The starting design was a nanobody directed at a (2Fe-2S) ferredoxin domain-containing protein from Candidatus Lokiarchaeota.

Target sequence: MAKIDLKICCGMNCLAHGGQELLDLVEDNPKYESFIDLTCVECQNTCGERGYNSPVVVINNQVYSNMTAQHLMKLLDKLINDLVAK

Starting nanobody: QVQLVESGGGLVQPRGSLRLSCAASGFISSIRFISWYRQAPGKEREMVSTIVFREDITNYSDSVKGRFTISRDNAKNTVYLHMNSLKPEDTAVYYCNARQRGQYPWGQGTQVTVSS

Predicted structure:
């Protein structure tokens, strides 16, 4: 079964501006471990504007800026529900 | 629980070099990344450099980029901060910090003093 591809920007600005909280949310919840392929990526053009739009994530090739823990959880929960519903 | 111990600080002349060590012990297998922070008197603690273990990504603040290098020795469970071209502005207590499954253990810090 295909997993949800989640890339979190692990550059200095993103880690300093909420990126660590996003990592915690995903890695500390066993529910996500079976459904989410989490990787850290360098802060580059794919992560949006320099620092201004931190934290940046990419979910299944869709870029999200200014991501919050609450918004990320809602997105991931919806994507997981869509996968298991068939 | 992970314990971190910093070492290698000291007094050094301008343009000198030092190597700081951050030795990790305990349950280390799930450490996601280790960061070096520093805090000068009267200033806020600032992140200096980070190494992300699985992806092997290294990051540096603009103030140290090109002068500092972060590396690791997995056999010794130790992360290093190689500091070159040191300036009086680099004088601070240097701390290492780890991210591990919602825990953020800190070391006790090691003093680096660059004479003016």
């Amino acid at each position: 079964m295909a997993k949800i591809d989640l890339k979190i920007c692990c550059g200095m600005n993103c880690l300093a501006h909420g990126g660590q909280e996003l990592l915690d949310l995903v890695e500390d919840n066993p529910k996500y471990e079976s459904f989410i392929d989490l990787t850290c990526v360098e802060c580059q053009n794919t992560c949006g504007e320099r620092g201004y739009n931190s934290p940046v994530v990419v979910i299944n090739n869709q870029v999200y800026s200014n991501m919050t823990a609450q918004h990320l959880m809602k997105l991931l929960d919806k994507l997981i529900n869509d996968l298991v519903a068939k | 629980q992970v314990q971190l111990v910093e070492s290698g600080g000291g007094l050094v002349q301008p343009r000198g070099s030092l190597r700081l060590s951050c030795a990790a012990s305990g349950f280390i297998s799930s450490i996601r990344f280790i960061s070096w922070y520093r805090q000068a008197p009267g200033k806020e603690r600032e992140m200096v450099s980070t190494i992300v273990f699985r992806e092997d990504i290294t990051n540096y603040s603009d103030s140290v980029k090109g002068r500092f290098t972060i590396s690791r020795d997995n056999a010794k469970n130790t992360v290093y901060l190689h500091m070159n071209s040191l300036k009086p502005e680099d004088t601070a207590v240097y701390y290492c910090n780890a991210r591990q499954r919602g825990q953020y253990p800190w070391g006790q810090g090691t003093q680096v003093t660059v004479s003016s």

All structures and binding outcomes were computed predictions, not measurements. Numbering is sequential along each chain and follows no antibody scheme.

The nanobody's CDR2 lay along a target strand. Arg54 and Glu55 hydrogen-bonded to the backbone of the target's Leu38 and Cys40, while Val52 and Ile57 packed against Cys40. Nearby, the binder's Asn59 and framework Met47 met the target's Met12. CDR1 and CDR3 faced a helical surface, where Phe33 rested on the target's Leu15 and Gln20, and Arg32, Arg99 and Tyr104 shared the acidic pair Asp24 and Glu27. This design was the first baseline, the best so far against which each candidate was judged.

## Candidate 1

Relative to the baseline, Gly102 to Arg left the predicted association essentially unchanged. This CDR3 glycine had only grazed the target's Asp24 and Asp28. Arginine packed on Asp28 but formed no salt bridge despite their opposite charges, and the mutation was not kept.

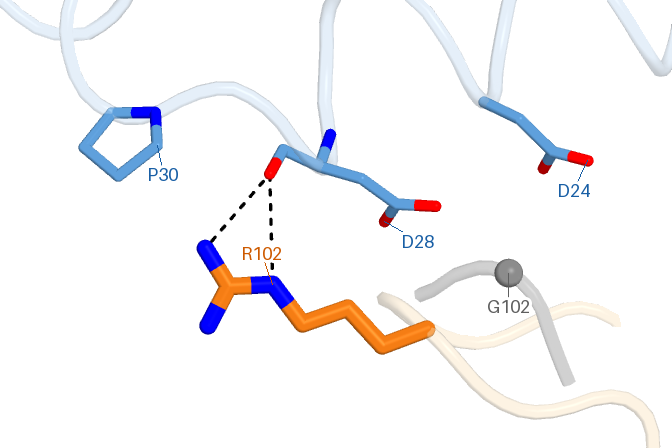
Gly102 to Arg beside Asp24, Asp28 and Pro30, with the old side chain gray, the new one orange and target residues blue. Throughout, dashed lines are the polar contacts of just the one model drawn; the discussion ignores those that don't recur across predictions.

## Candidate 2

Were the binder to take on Arg54 to Lys, no real change in binding would be expected. Both residues hydrogen-bonded to the backbone of the target's Leu38, so one long, basic side chain seemed able to replace the other. Arg54 stayed.

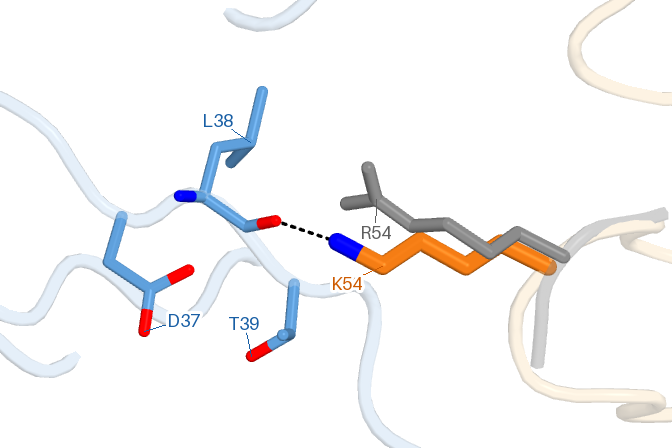
Arg54 to Lys near the target's Asp37, Leu38 and Thr39.

## Candidate 3

The variant carrying Ile57 to Leu, Arg99 to Ala and Gly102 to Ala was predicted to associate less readily than the baseline. It could not be placed reliably. Ile57 had packed on the target's Cys40, Val41 and Glu42, and Arg99 had formed salt bridges with Asp24 and Glu27 that alanine cannot make. Either change could have mattered.

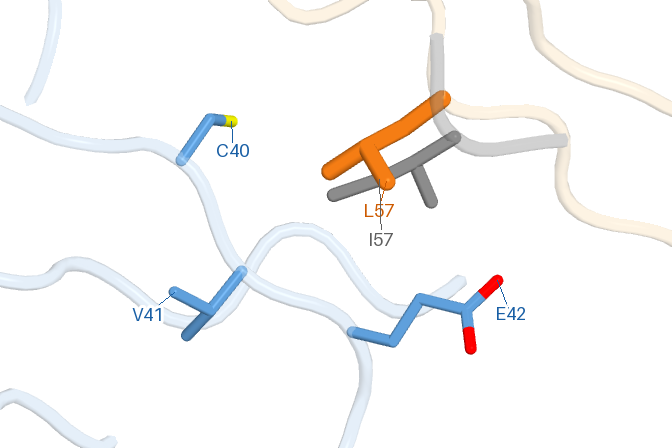
Ile57 to Leu near the target's Cys40, Val41 and Glu42.

## Candidate 4

For Glu55 to Arg, Ile57 to Leu and Tyr104 to Trp, the computed verdict was unfavorable. No dependable pose emerged. The mutations reversed a charge beside the target's Cys40, reshaped a neighboring packing residue and removed the tyrosine hydroxyl available to the target's Asp24. Their effects could not be separated.

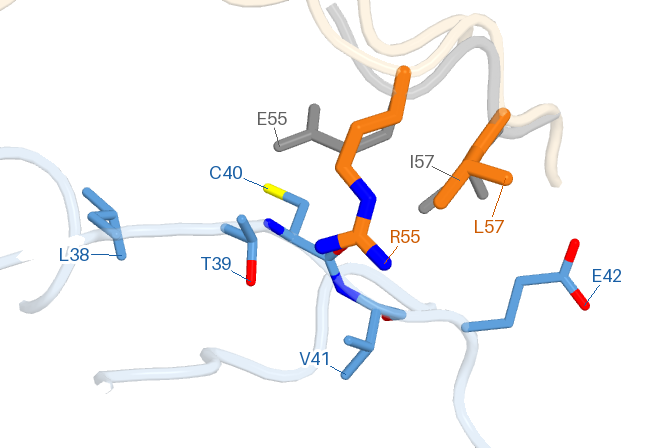
Glu55 to Arg and Ile57 to Leu, laid onto the earlier pose beside target residues Leu38 to Glu42.

## Candidate 5

Ile57 to Arg weakened the predicted association and left the binding geometry uncertain. The target's Glu42 might seem a natural partner for arginine, but a long, charged side chain probably could not reproduce isoleucine's compact packing across Cys40, Val41 and Glu42.

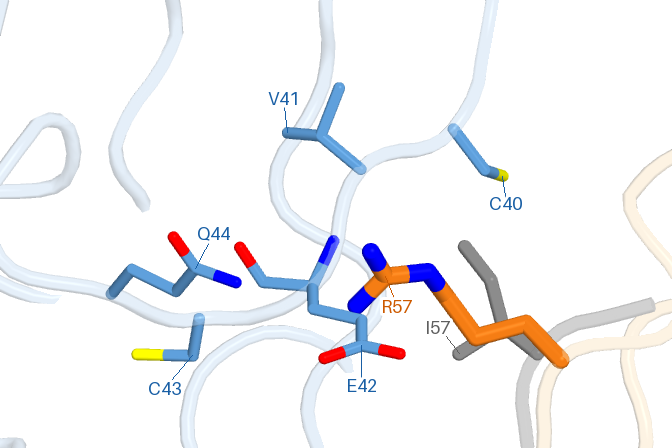
Ile57 to Arg, laid onto the earlier pose beside target residues Cys40 to Gln44.

## Candidate 6

Taking on Ile57 to Glu, Arg101 to Ser and Gly102 to Ser was predicted to cause a large loss of binding. No trustworthy pose was found. The two CDR3 residues had made little contact, so suspicion fell on replacing Ile57 with an acid beside the target's Glu42, although that mutation was not tested alone.

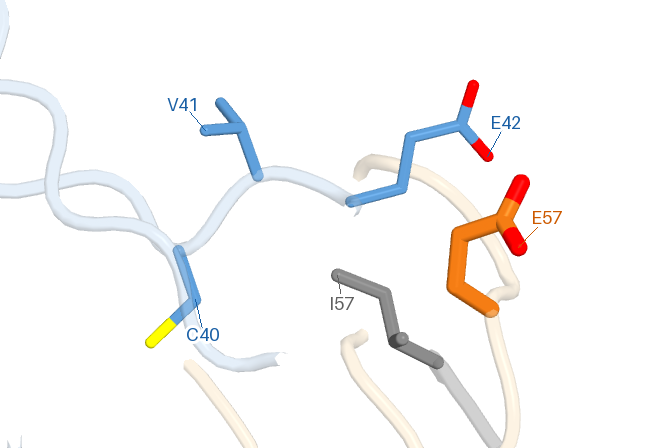
Ile57 to Glu near the target's Cys40, Val41 and Glu42.

## Candidate 7

With Arg32 to Asn, Phe33 to Gly and Arg99 to Glu, the binder was expected to associate far less readily than the baseline. Its position was unresolved. The mutations removed both arginines paired with the target's Glu27, introduced a negative charge opposite that acidic surface and stripped away the side chain covering Leu15. Together they plausibly undid the hold on the helices.

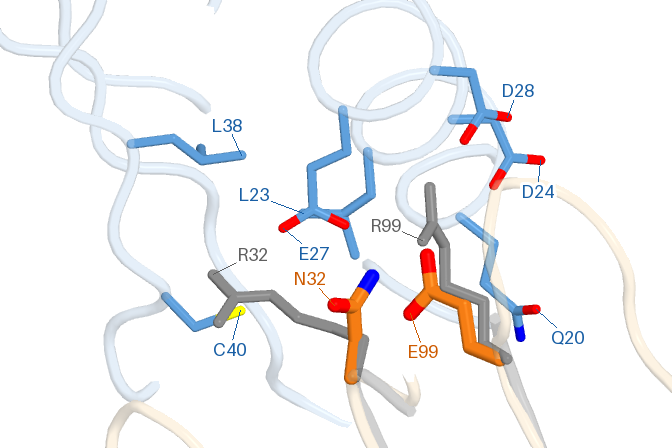
Arg99 to Glu and Arg32 to Asn, laid onto the earlier pose near the target's Leu23, Asp24 and Glu27.

## Candidate 8

The modelled verdict on Phe33 to His, Val52 to Pro and Ile57 to Asp was unfavorable. The complex had no well-defined arrangement. Three hydrophobic contacts with the target, one on Leu15 and two on Cys40, had been handed to polar residues or backbone-constraining proline, and any of these could have contributed.

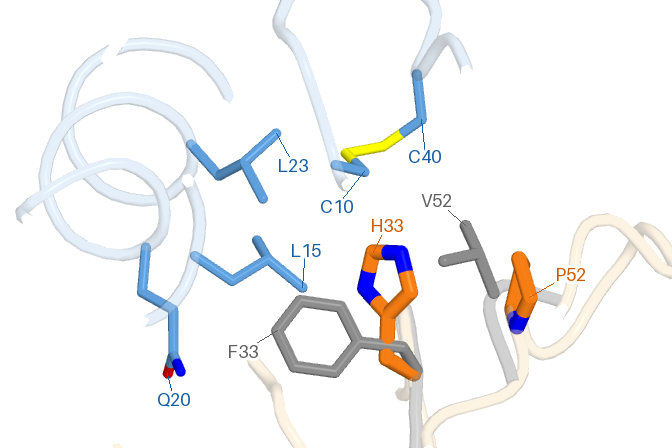
Phe33 to His and Val52 to Pro, laid onto the earlier pose near the target's Leu15, Gln20 and Cys40.

## Candidate 9

Ile57 to Leu, Asn59 to Tyr and Arg101 to Lys together weakened the computed association. No reliable pose was available to explain why. Asn59 had hydrogen-bonded to the backbone of the target's Cys10 and packed on Gly11 and Met12, where tyrosine may have been too bulky. However, every candidate containing Leu57 had also fallen short.

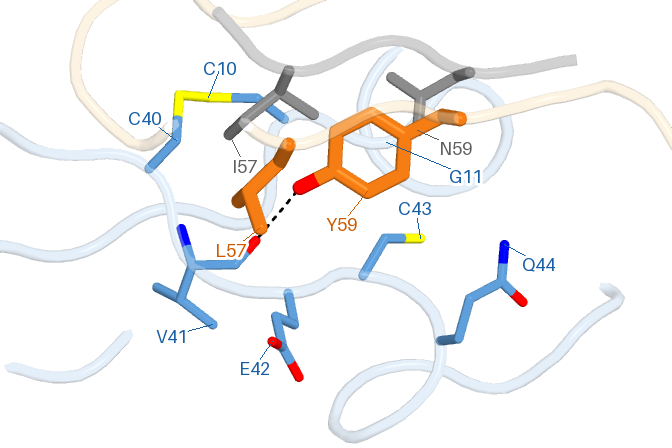
Asn59 to Tyr and Ile57 to Leu near the target's Cys10, Gly11 and Cys40 to Gln44.

## Candidate 10

Were the binder to take on Phe33 to Leu, an improvement in binding would be expected. Phenylalanine had packed on the target's Leu15 and Gln20, whereas leucine only brushed these and Leu23.

The smaller side chain may have let its neighbors settle differently. The binder's Tyr37 gained a hydrogen bond to Gln20, Met47 reached Leu15, and Arg99 packed on Gln20. In exchange, Arg99 lost its Glu27 salt bridge and its packing on Asp24, and Tyr104 lost its hydrogen bond to Asp24. This candidate became the baseline.

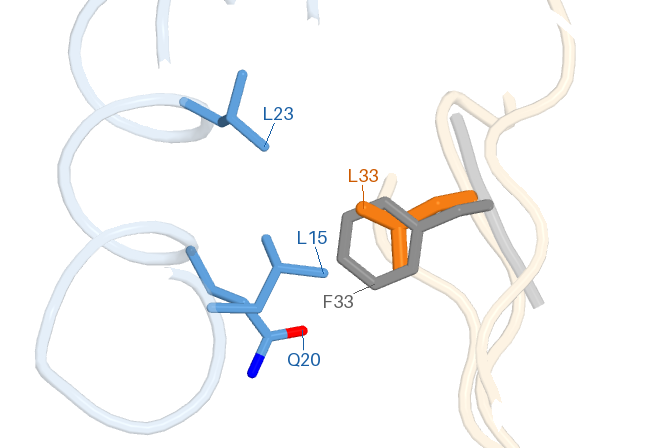
Phe33 to Leu near the target's Leu15, Gln20 and Leu23.

## Candidate 11

The Ile57 to Val variant was predicted to associate far less readily than the new baseline, and it could not be positioned with confidence. Valine keeps isoleucine's branching and hydrophobicity but is one carbon shorter. Alongside the other substitutions here, this suggested that the target's Cys40 to Glu42 surface called for isoleucine's particular length and shape.

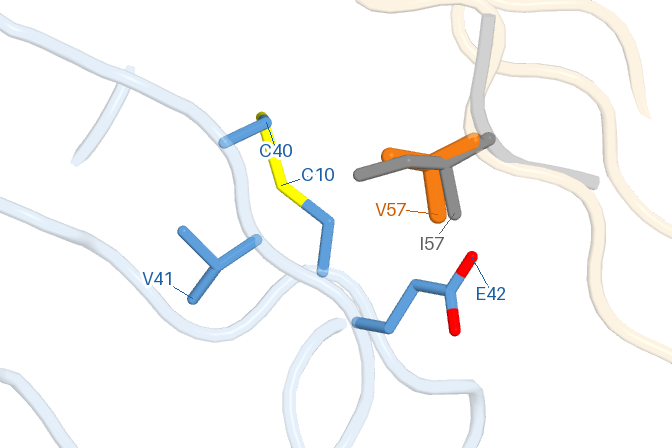
Ile57 to Val near the target's Cys10, Cys40, Val41 and Glu42.

## Candidate 12

For Thr50 to Ile, the predicted effect on binding was unfavorable. This CDR2 threonine had packed on the target's Leu15, while isoleucine met Met12 instead. The binder also lost the contacts of Tyr37 with Gln20, Met47 with Leu15 and Arg32 with Glu27, although Arg99 gained contacts with Leu23 and Asp24. The added bulk apparently disturbed the fit around Leu15, and Thr50 stayed.

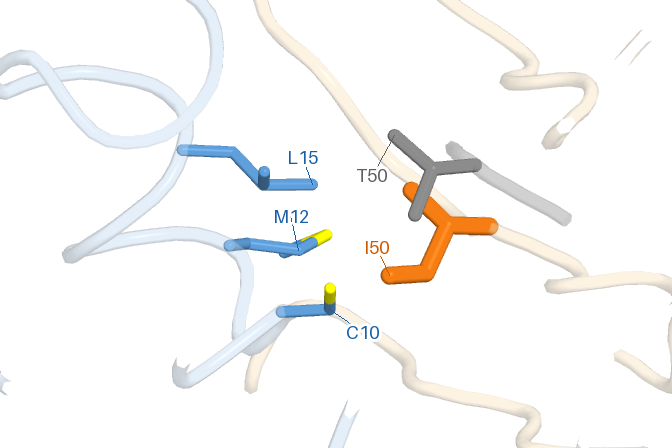
Thr50 to Ile near the target's Cys10, Met12 and Leu15.

## Candidate 13

Relative to the Leu33 baseline, Gly102 to Arg strengthened the predicted association. The glycine backbone now hydrogen-bonded to the target's Asp28. Arginine retained that bond, added one to the backbone of Asp28 and packed against it. The same mutation had been neutral earlier, so Leu33 may have left CDR3 better placed to use it. Arg102 was carried forward.

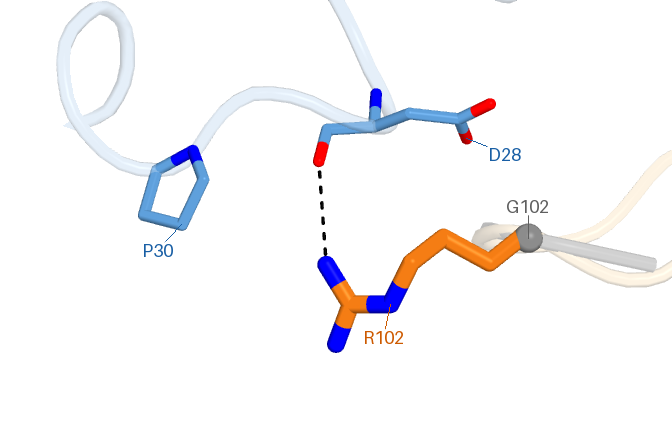
Gly102 to Arg near the target's Asp28 and Pro30.

## Candidate 14

Adopting Gln100 to Ala, Arg101 to Thr and Tyr104 to His was predicted to improve binding. Alanine, like glutamine, only skimmed the target's Asp28. Threonine gave up arginine's salt bridge with the target's Glu33 and its hydrogen bond to the Glu27 backbone. Histidine preserved tyrosine's packing on Asp24 and hydrogen bond to Asp28.

Elsewhere, the binder's Arg32 shifted its packing from Glu27 to Leu23, and Met47 lost contact with Ala16. These contacts did not clearly explain the gain, and no single mutation could be credited. All three entered the baseline.

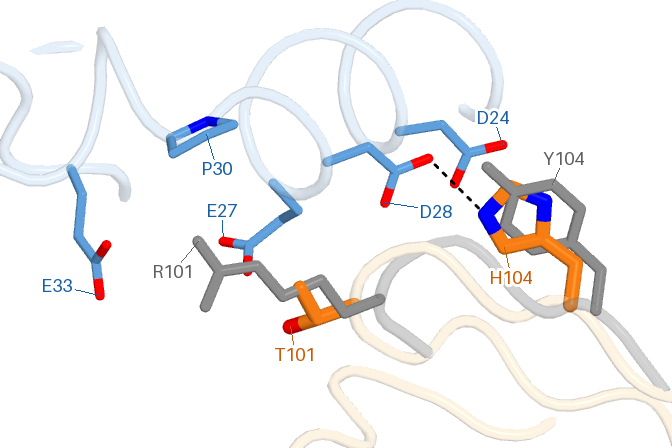
Tyr104 to His and Arg101 to Thr near the target's Asp24, Glu27, Asp28 and Glu33.

## Candidate 15

The Arg54 to Lys variant was expected to associate about as readily as the baseline. This time lysine lost the hydrogen bond to the target's Leu38 backbone, and the binder's Met47 slipped off Leu15. Neither contact seemed decisive here, and Arg54 was retained.

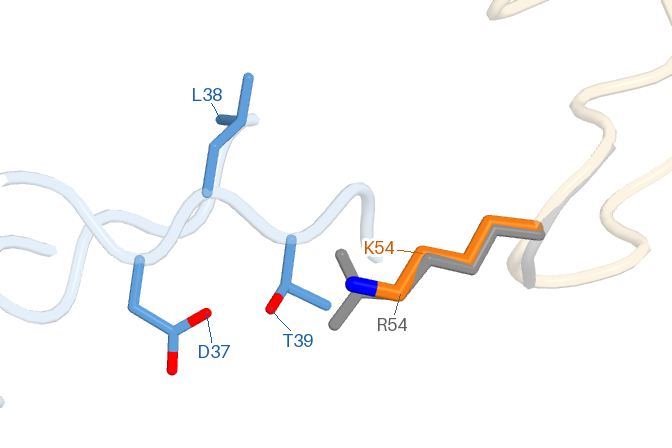
Arg54 to Lys beside the target's Asp37, Leu38 and Thr39.

## Candidate 16

The computed verdict on Phe53 to Ile, Glu55 to Lys and Thr101 to Pro was strongly unfavorable. No credible pose remained. Of the three original residues, only Glu55 had made firm contact, packing on the target's Thr39 and Cys40 and hydrogen-bonding to the Cys40 backbone. Reversing its charge was a plausible cause, though the other mutations could have distorted their loops.

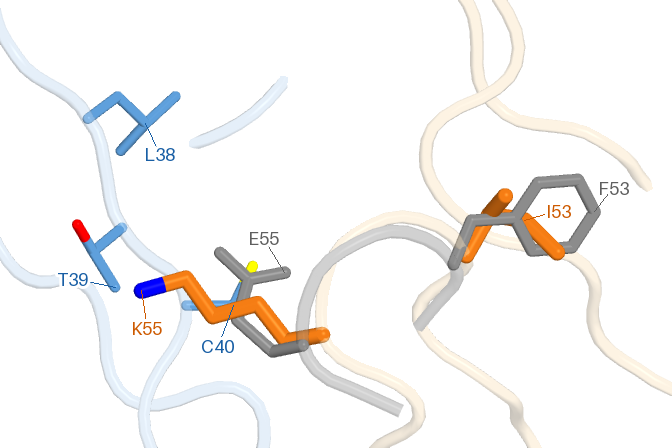
Glu55 to Lys and Phe53 to Ile, laid onto the earlier pose beside the target's Leu38, Thr39 and Cys40.

## The resulting design

Candidate 14 was the best overall, carrying Leu33, Ala100, Thr101, Arg102 and His104. It was predicted to bind far better than the starting design, although confidence in its modelled interface was only moderate.

Final nanobody: QVQLVESGGGLVQPRGSLRLSCAASGFISSIRLISWYRQAPGKEREMVSTIVFREDITNYSDSVKGRFTISRDNAKNTVYLHMNSLKPEDTAVYYCNARATRQHPWGQGTQVTVSS

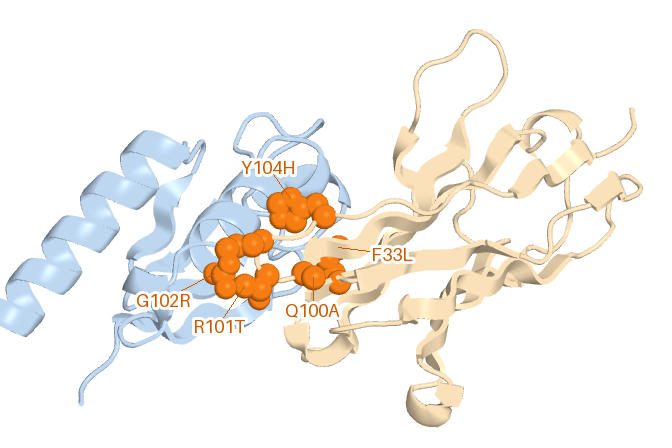
The whole final complex, with the target pale blue, the binder pale orange and side chains that differ from the start as orange spheres.

Along the target's strand and adjoining loops, the predictions favored an intact CDR2. Ile57 covered Cys40 to Glu42, supported by small, hydrophobic Val52, while Glu55 and Asn59 supplied hydrogen bonds to the target backbone. Position 54 accepted arginine or lysine. Around the target's Met12, Leu15 and Leu23, they favored modestly sized packing residues: Leu33, Met47 and Thr50.

On the acidic helix, they favored positive charge and hydrogen-bond donors, with the binder's Arg32 paired to Glu27, Arg99 to Asp24, and Arg102 and His104 bonded to Asp28. The clearest changes to avoid were replacing Ile57, even with valine, and enlarging Thr50 to isoleucine. Reversing the charge at binder positions 55 or 99 also looked unwise, though that evidence came only from combined mutations.